The target is a peptidase M15A C-terminal domain-containing protein from a marine sediment metagenome.

Target sequence: MTYLEFCLAIRELQMSARFSVTSWWRSPERNKKVGGVGNSWHLCGRGLDVIPDTDEDRAEILRLAPILDLEVINEGDHLHLEPKK

Starting nanobody, numbered sequentially along the chain: QVQLVESGGGLVQPGGSLRLSCAASGSSFNALVQGWYRQAPGKQRELVAHITLLGRLIYADSVKGRFTISRDNAKNTVYLQMNSLKPEDTAVYYCNEVRFRRYGGKLLSDDDYDSWGQGTQVTVSS

All structures and binding outcomes here are computed predictions, not measurements.

## Candidate 1: CDR2 and CDR3

What does Gly55Arg/Val98Asp/Arg101Tyr do to the nanobody?

Prediction: Binding is far weaker, with no reliable pose. In the starting design, Gly55 only grazes the target's Glu12, Val98 rests on Ile67, and Arg101 hydrogen-bonds through the backbone to Ser16 and Glu60. Putting a charge against hydrophobic Ile67 may be costly, though any of the mutations could contribute.

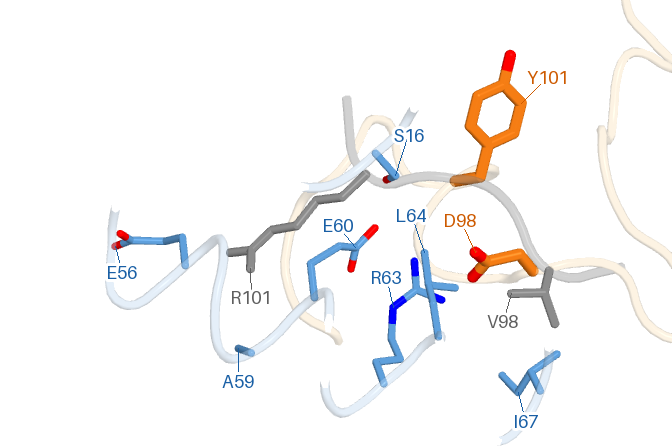
Arg101Tyr and Val98Asp overlaid on the earlier pose near Glu60 and Ile67, with old side chains gray, new ones orange and target residues blue. Here and below, any dashes link polar atoms that lie close in one sampled model; only those that persist from model to model count as bonds in the text.

## Candidate 2: Two glutamates

How does Leu54Glu/Arg56Glu fare?

Prediction: It comes out far behind, without a credible pose. Leu54 normally lies against the target's Leu8, Arg11 and Glu12, while Arg56 forms a salt bridge with Glu12. Glutamates here would probably turn attraction into repulsion.

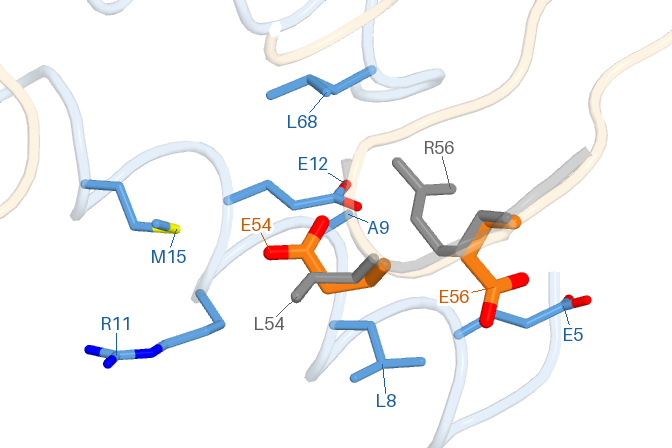
Leu54Glu and Arg56Glu overlaid on the earlier pose near Leu8, Arg11 and Glu12.

## Candidate 3: Positions 100 and 113

What about Phe100Leu/Tyr113Glu?

Prediction: Affinity is about unchanged, so the starting design stays. Leu100 keeps phenylalanine's contact with the target's Ser16 and adds Met15. Glu113 gives up tyrosine's contact with Arg63, and the binder's Arg102 loses its salt bridge to Asp57. Gains and losses may cancel.

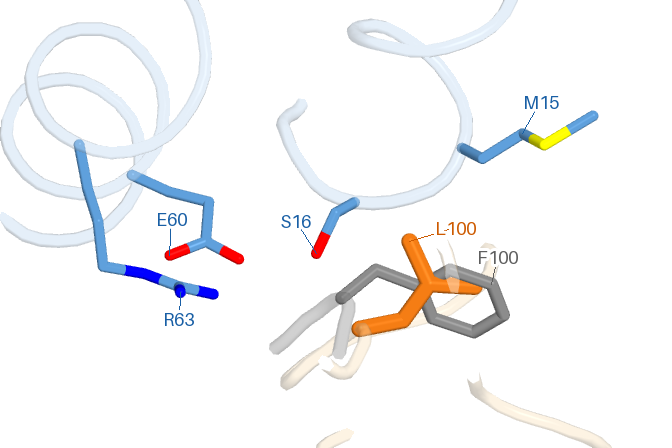
Phe100Leu beside the target's Met15 and Ser16.

## Candidate 4: Alanine, leucine and lysine

Does Thr52Ala/Ile58Leu/Arg101Lys make a difference?

Prediction: The modelled interaction gets weaker, and the pose becomes uncertain. Alanine lacks the hydroxyl Thr52 can offer in its hydrogen bond to the target's Glu12. The other swaps are conservative, but could disturb Ile58's fit against Leu68 and Asp69 or Arg101's against Glu60.

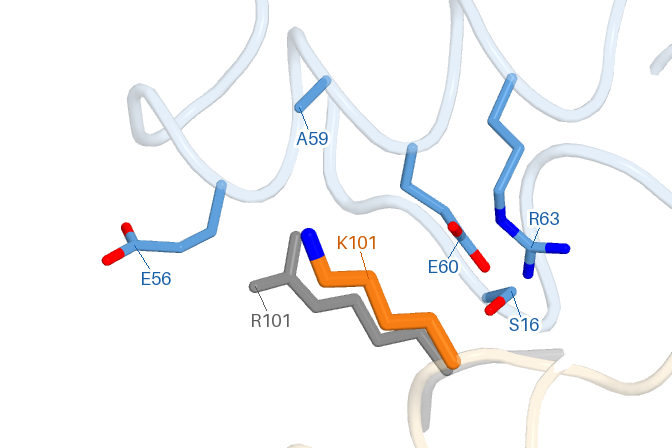
Arg101Lys near the target's Ser16 and Glu60.

## Candidate 5: Valine and asparagine

Where does Leu54Val/Tyr113Asn land?

Prediction: Far behind, with no dependable pose. Shorter, branched valine may miss the target's Leu8 and Arg11, and asparagine removes the ring resting on Arg63. Candidate 3 tolerated losing that ring, which casts more suspicion on position 54.

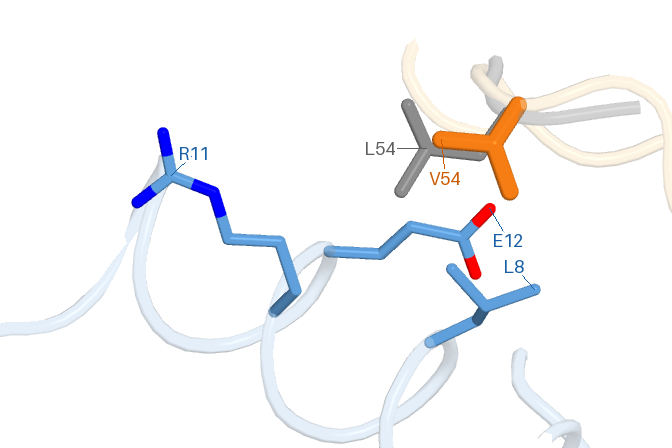
Leu54Val overlaid on the earlier pose near Leu8, Arg11 and Glu12.

## Candidate 6: Neighbors in CDR3

What follows from Phe100Pro/Arg101Ala?

Prediction: Affinity rises, making this the best design so far, and both mutations carry forward. Pro100 still touches the target's Ser16. Ala101 keeps the backbone hydrogen bond to Glu60 but loses the packing there, and both it and Arg102 let go of Ser16. These contacts don't explain the gain; proline may stiffen the loop in a useful shape.

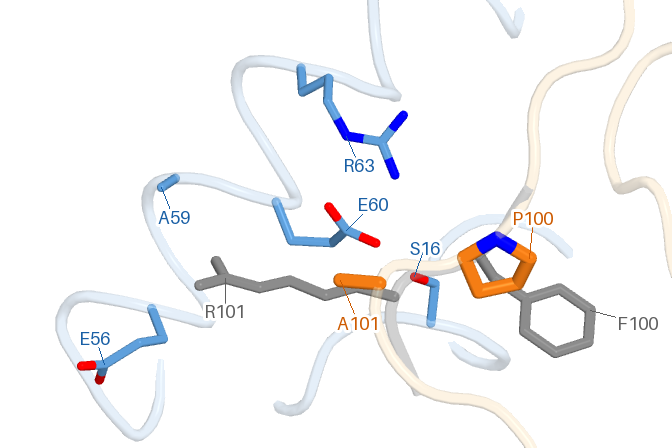
Phe100Pro and Arg101Ala near the target's Ser16 and Glu60.

## Candidate 7: All three loops

How does the new design respond to Leu32Asp/Thr52Arg/Asp114Asn?

Prediction: Affinity falls sharply, and no trustworthy pose emerges. The binder's Leu32 nestles among the target's Glu12, Leu64 and Leu68, where aspartate would bring a charge to leucines and an acid. Arginine may be too large for Thr52's place beside Glu12, and Asn114 cannot keep the salt bridge Asp114 makes here with Arg63.

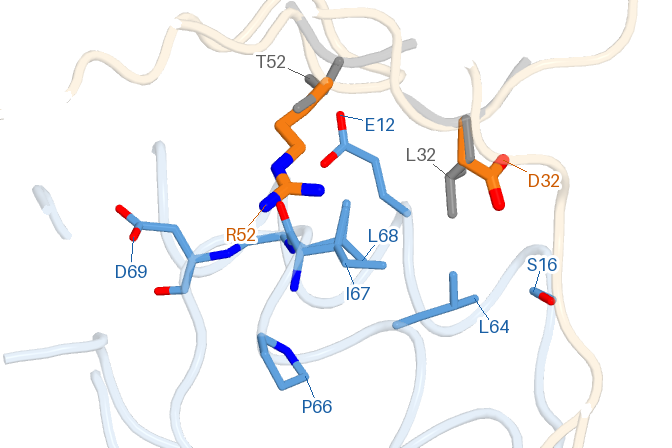
Leu32Asp and Thr52Arg overlaid on the earlier pose near Glu12, Leu64 and Leu68.

## Candidate 8: Proline and threonine

What is the effect of Val33Pro/Tyr113Thr?

Prediction: The pair greatly impairs modelled binding and leaves the pose unresolved. Val33 sits against the target's Ile67, and proline could distort the backbone there, right beside Leu32. Threonine also removes the ring that meets Arg63.

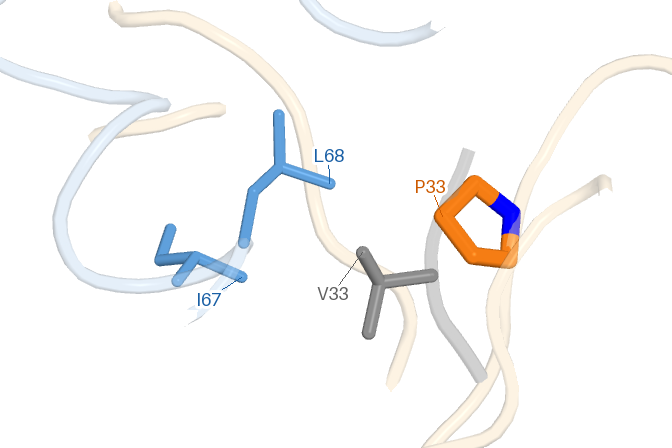
Val33Pro overlaid on the earlier pose near Ile67 and Leu68.

## Candidate 9: CDR1 and CDR2

And Ala31Pro/His50Asn?

Prediction: This comes out ahead, and both mutations join the best design so far. Position 31 has no lasting target contact before or after, and position 50 still just brushes the target's Ile67. The binder's Arg102 no longer sits close to the target's Arg18, which may ease repulsion, but the mutated residues' own contacts offer no explanation.

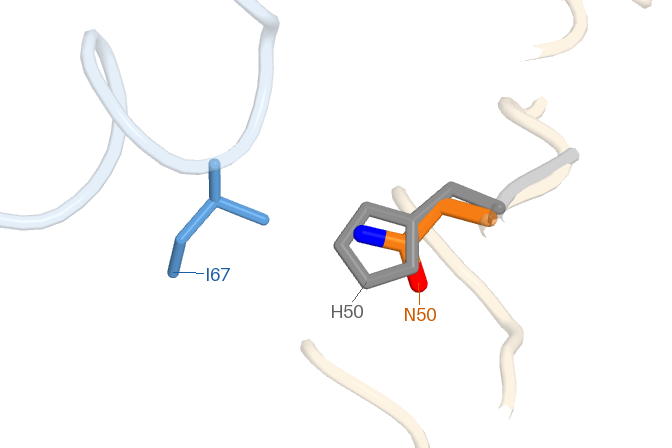
His50Asn beside the target's Ile67.

## Candidate 10: Positions 50, 53 and 101

What happens with Asn50Trp/Leu53Asn/Ala101Lys?

Prediction: Binding is much weaker, despite added contacts. Trp50 now presses on the target's Ile67, and Lys101 lies along Glu60 and Arg63, though this brings its positive charge near Arg63's. Asn53 still meets Met15, but a polar amide probably suits methionine less well than leucine does.

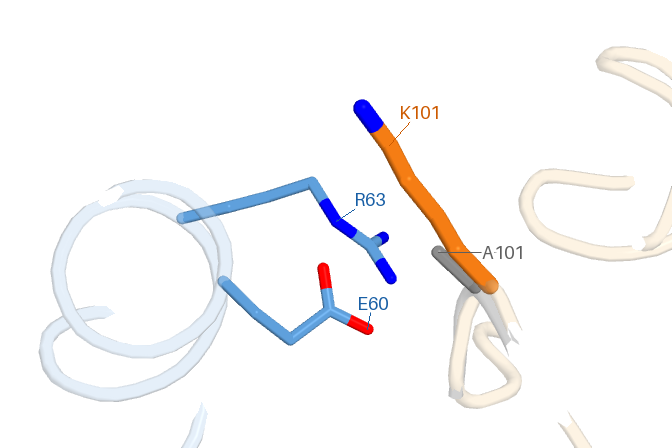
Ala101Lys near the target's Glu60 and Arg63.

## Candidate 11: Trading leucine and arginine

How does Leu54Arg/Arg102Leu compare?

Prediction: The modelled interaction gets weaker. Arg54 keeps the backbone hydrogen bond to the target's Glu12, but replaces leucine's packing on Arg11 with a likely charge repulsion. Leu102 gains contacts with Ser16, Glu56, Asp57 and Glu60. Elsewhere, the binder's Leu32 trades Leu68 for Met15, and Tyr113 leaves Arg63.

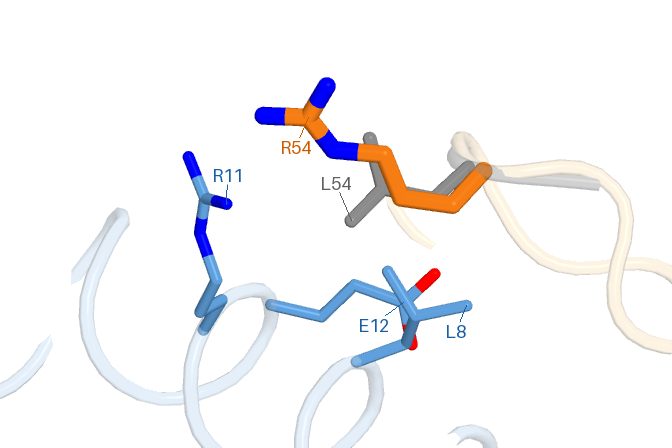
Leu54Arg near the target's Arg11 and Glu12.

## Candidate 12: Smaller side chains

What comes of Leu32Ser/Ile58Val/Tyr113Gly?

Prediction: Affinity falls. Ser32 and Gly113 have no stable target contacts, Val58 keeps the target's Asp69 but loses Leu68, and Leu53 slips off Met15. New hydrogen bonds from the binder's Asn50 and Leu53 apparently cannot make up for the lost hydrophobic packing.

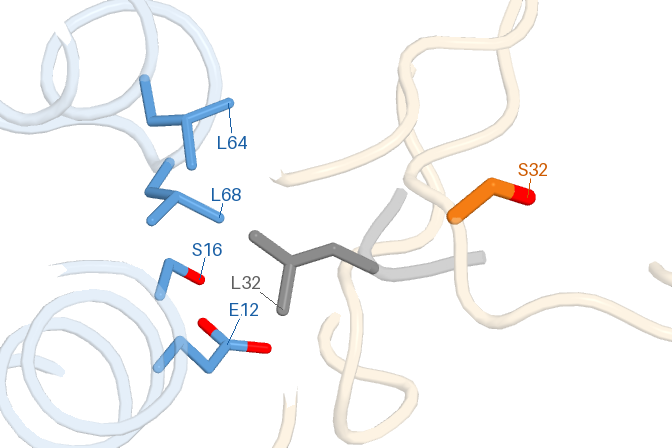
Leu32Ser near the target's Glu12, Leu64 and Leu68.

## Candidate 13: Lysine and asparagine

What does Leu32Lys/Thr52Asn bring?

Prediction: It finishes far behind, with no convincing pose. Lysine could in principle pair with the target's Glu12, but its charge would also face Leu64 and Leu68. Asparagine can donate hydrogen bonds, yet may not reproduce Thr52's geometry at Glu12.

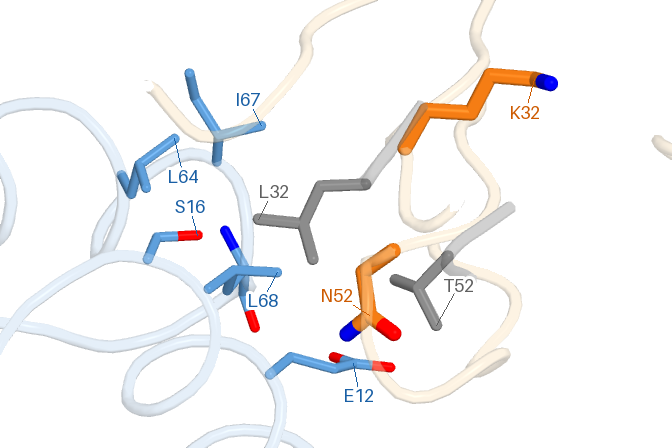
Leu32Lys and Thr52Asn overlaid on the earlier pose near Glu12, Leu64 and Leu68.

## Candidate 14: Glycine and isoleucine

Does Leu54Gly/Tyr113Ile shift the result?

Prediction: Binding is weaker. Gly54 retains the backbone hydrogen bond to the target's Glu12 but has no side chain to lay against Arg11 and Glu12, while Ile113 only skims Arg63. The backbone bond alone seems insufficient at position 54.

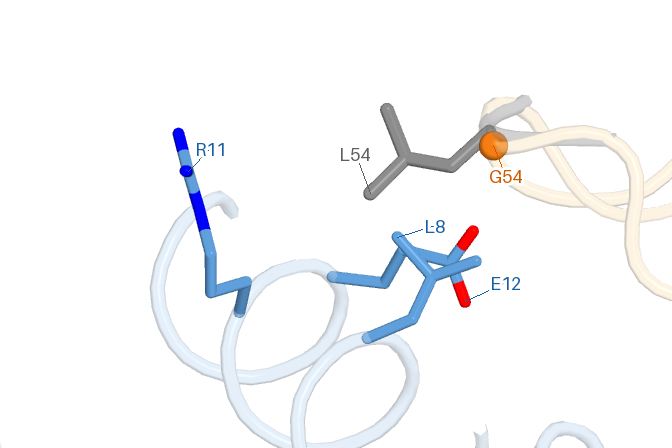
Leu54Gly near the target's Arg11 and Glu12.

## Candidate 15: Three CDR3 positions

How does Ala101Arg/Arg102Tyr/Asp114Asn turn out?

Prediction: The modelled interaction gets stronger, and all three mutations enter the best design so far. Where Arg102 only grazed the target's Glu56 and Glu60, Tyr102 settles against both and adds a backbone hydrogen bond to Glu60. The binder's unchanged Tyr103 now reaches Met15, Ser16 and Ala17. The restored Arg101 keeps its backbone bond to Glu60, and position 114 has no persistent contact before or after. A better-seated loop is a plausible cause, though no mutation is tested alone.

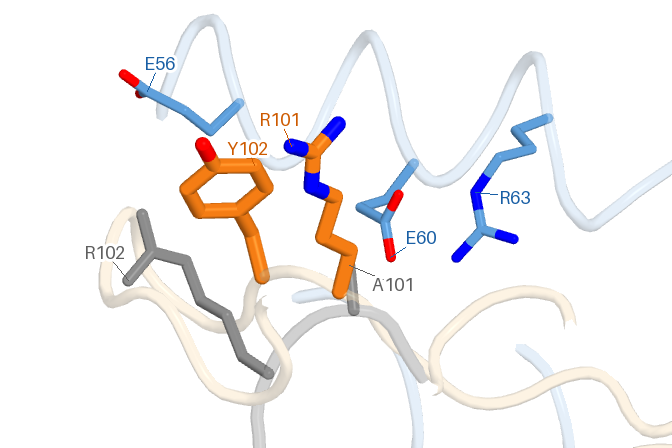
Ala101Arg and Arg102Tyr near the target's Glu56 and Glu60.

## Candidate 16: Glutamine and aspartate

What does Leu32Gln/Tyr113Asp do?

Prediction: Affinity drops steeply, and the pose is no longer reliable. Glutamine is near leucine's size but polar, probably a poor match for the target's Leu64 and Leu68. Aspartate removes the ring from position 113, where tyrosine now both rests on Arg63 and makes a backbone hydrogen bond to it.

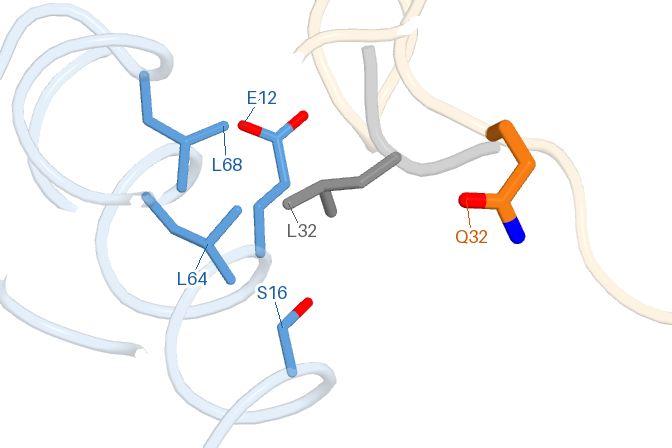
Leu32Gln overlaid on the earlier pose near Glu12, Leu64 and Leu68.

## What this target wants

Candidate 15 is the overall best, with a confidently modelled interface and predicted binding far stronger than at the start. Its net mutations are Ala31Pro/His50Asn/Phe100Pro/Arg102Tyr/Asp114Asn.

Final sequence: QVQLVESGGGLVQPGGSLRLSCAASGSSFNPLVQGWYRQAPGKQRELVANITLLGRLIYADSVKGRFTISRDNAKNTVYLQMNSLKPEDTAVYYCNEVRPRYYGGKLLSDDDYNSWGQGTQVTVSS

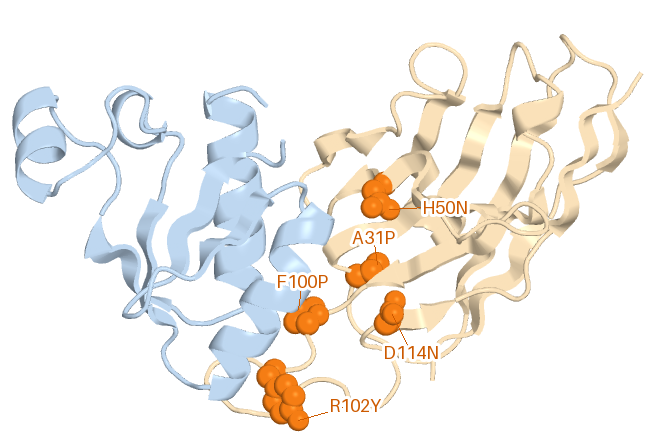
The final complex, with the target pale blue, the binder pale orange and side chains that differ from the start as orange spheres.

The predictions favor hydrophobic side chains over the target's Leu64, Ile67 and Leu68, supplied by the binder's Leu32, Val33, Ile58 and Val98, with Leu53 on Met15. Around the target's Glu12, they favor Thr52 for a hydrogen bond, Arg56 for a salt bridge and Leu54 for packing.

In CDR3, the favored design has Pro100 on Ser16, Tyr102 against Glu56 and Glu60, and Tyr103 along Met15 to Arg18. Backbone hydrogen bonds tie Arg99 and Tyr113 to Arg63, residues 101 and 102 to Glu60, and Gly104 and Gly105 to Asp57. Position 101 accepts alanine or arginine, and Tyr113 is the safer choice although one candidate tolerates its loss. Pro31 and Asn50 accompany a predicted gain with little direct contact.

The predictions argue against polar or charged residues at binder position 32, replacing Thr52 or Leu54, adding acids near the target's Glu12, and bringing positive charges close to its arginines. Because every candidate combines mutations, these preferences are inferences from the overall pattern.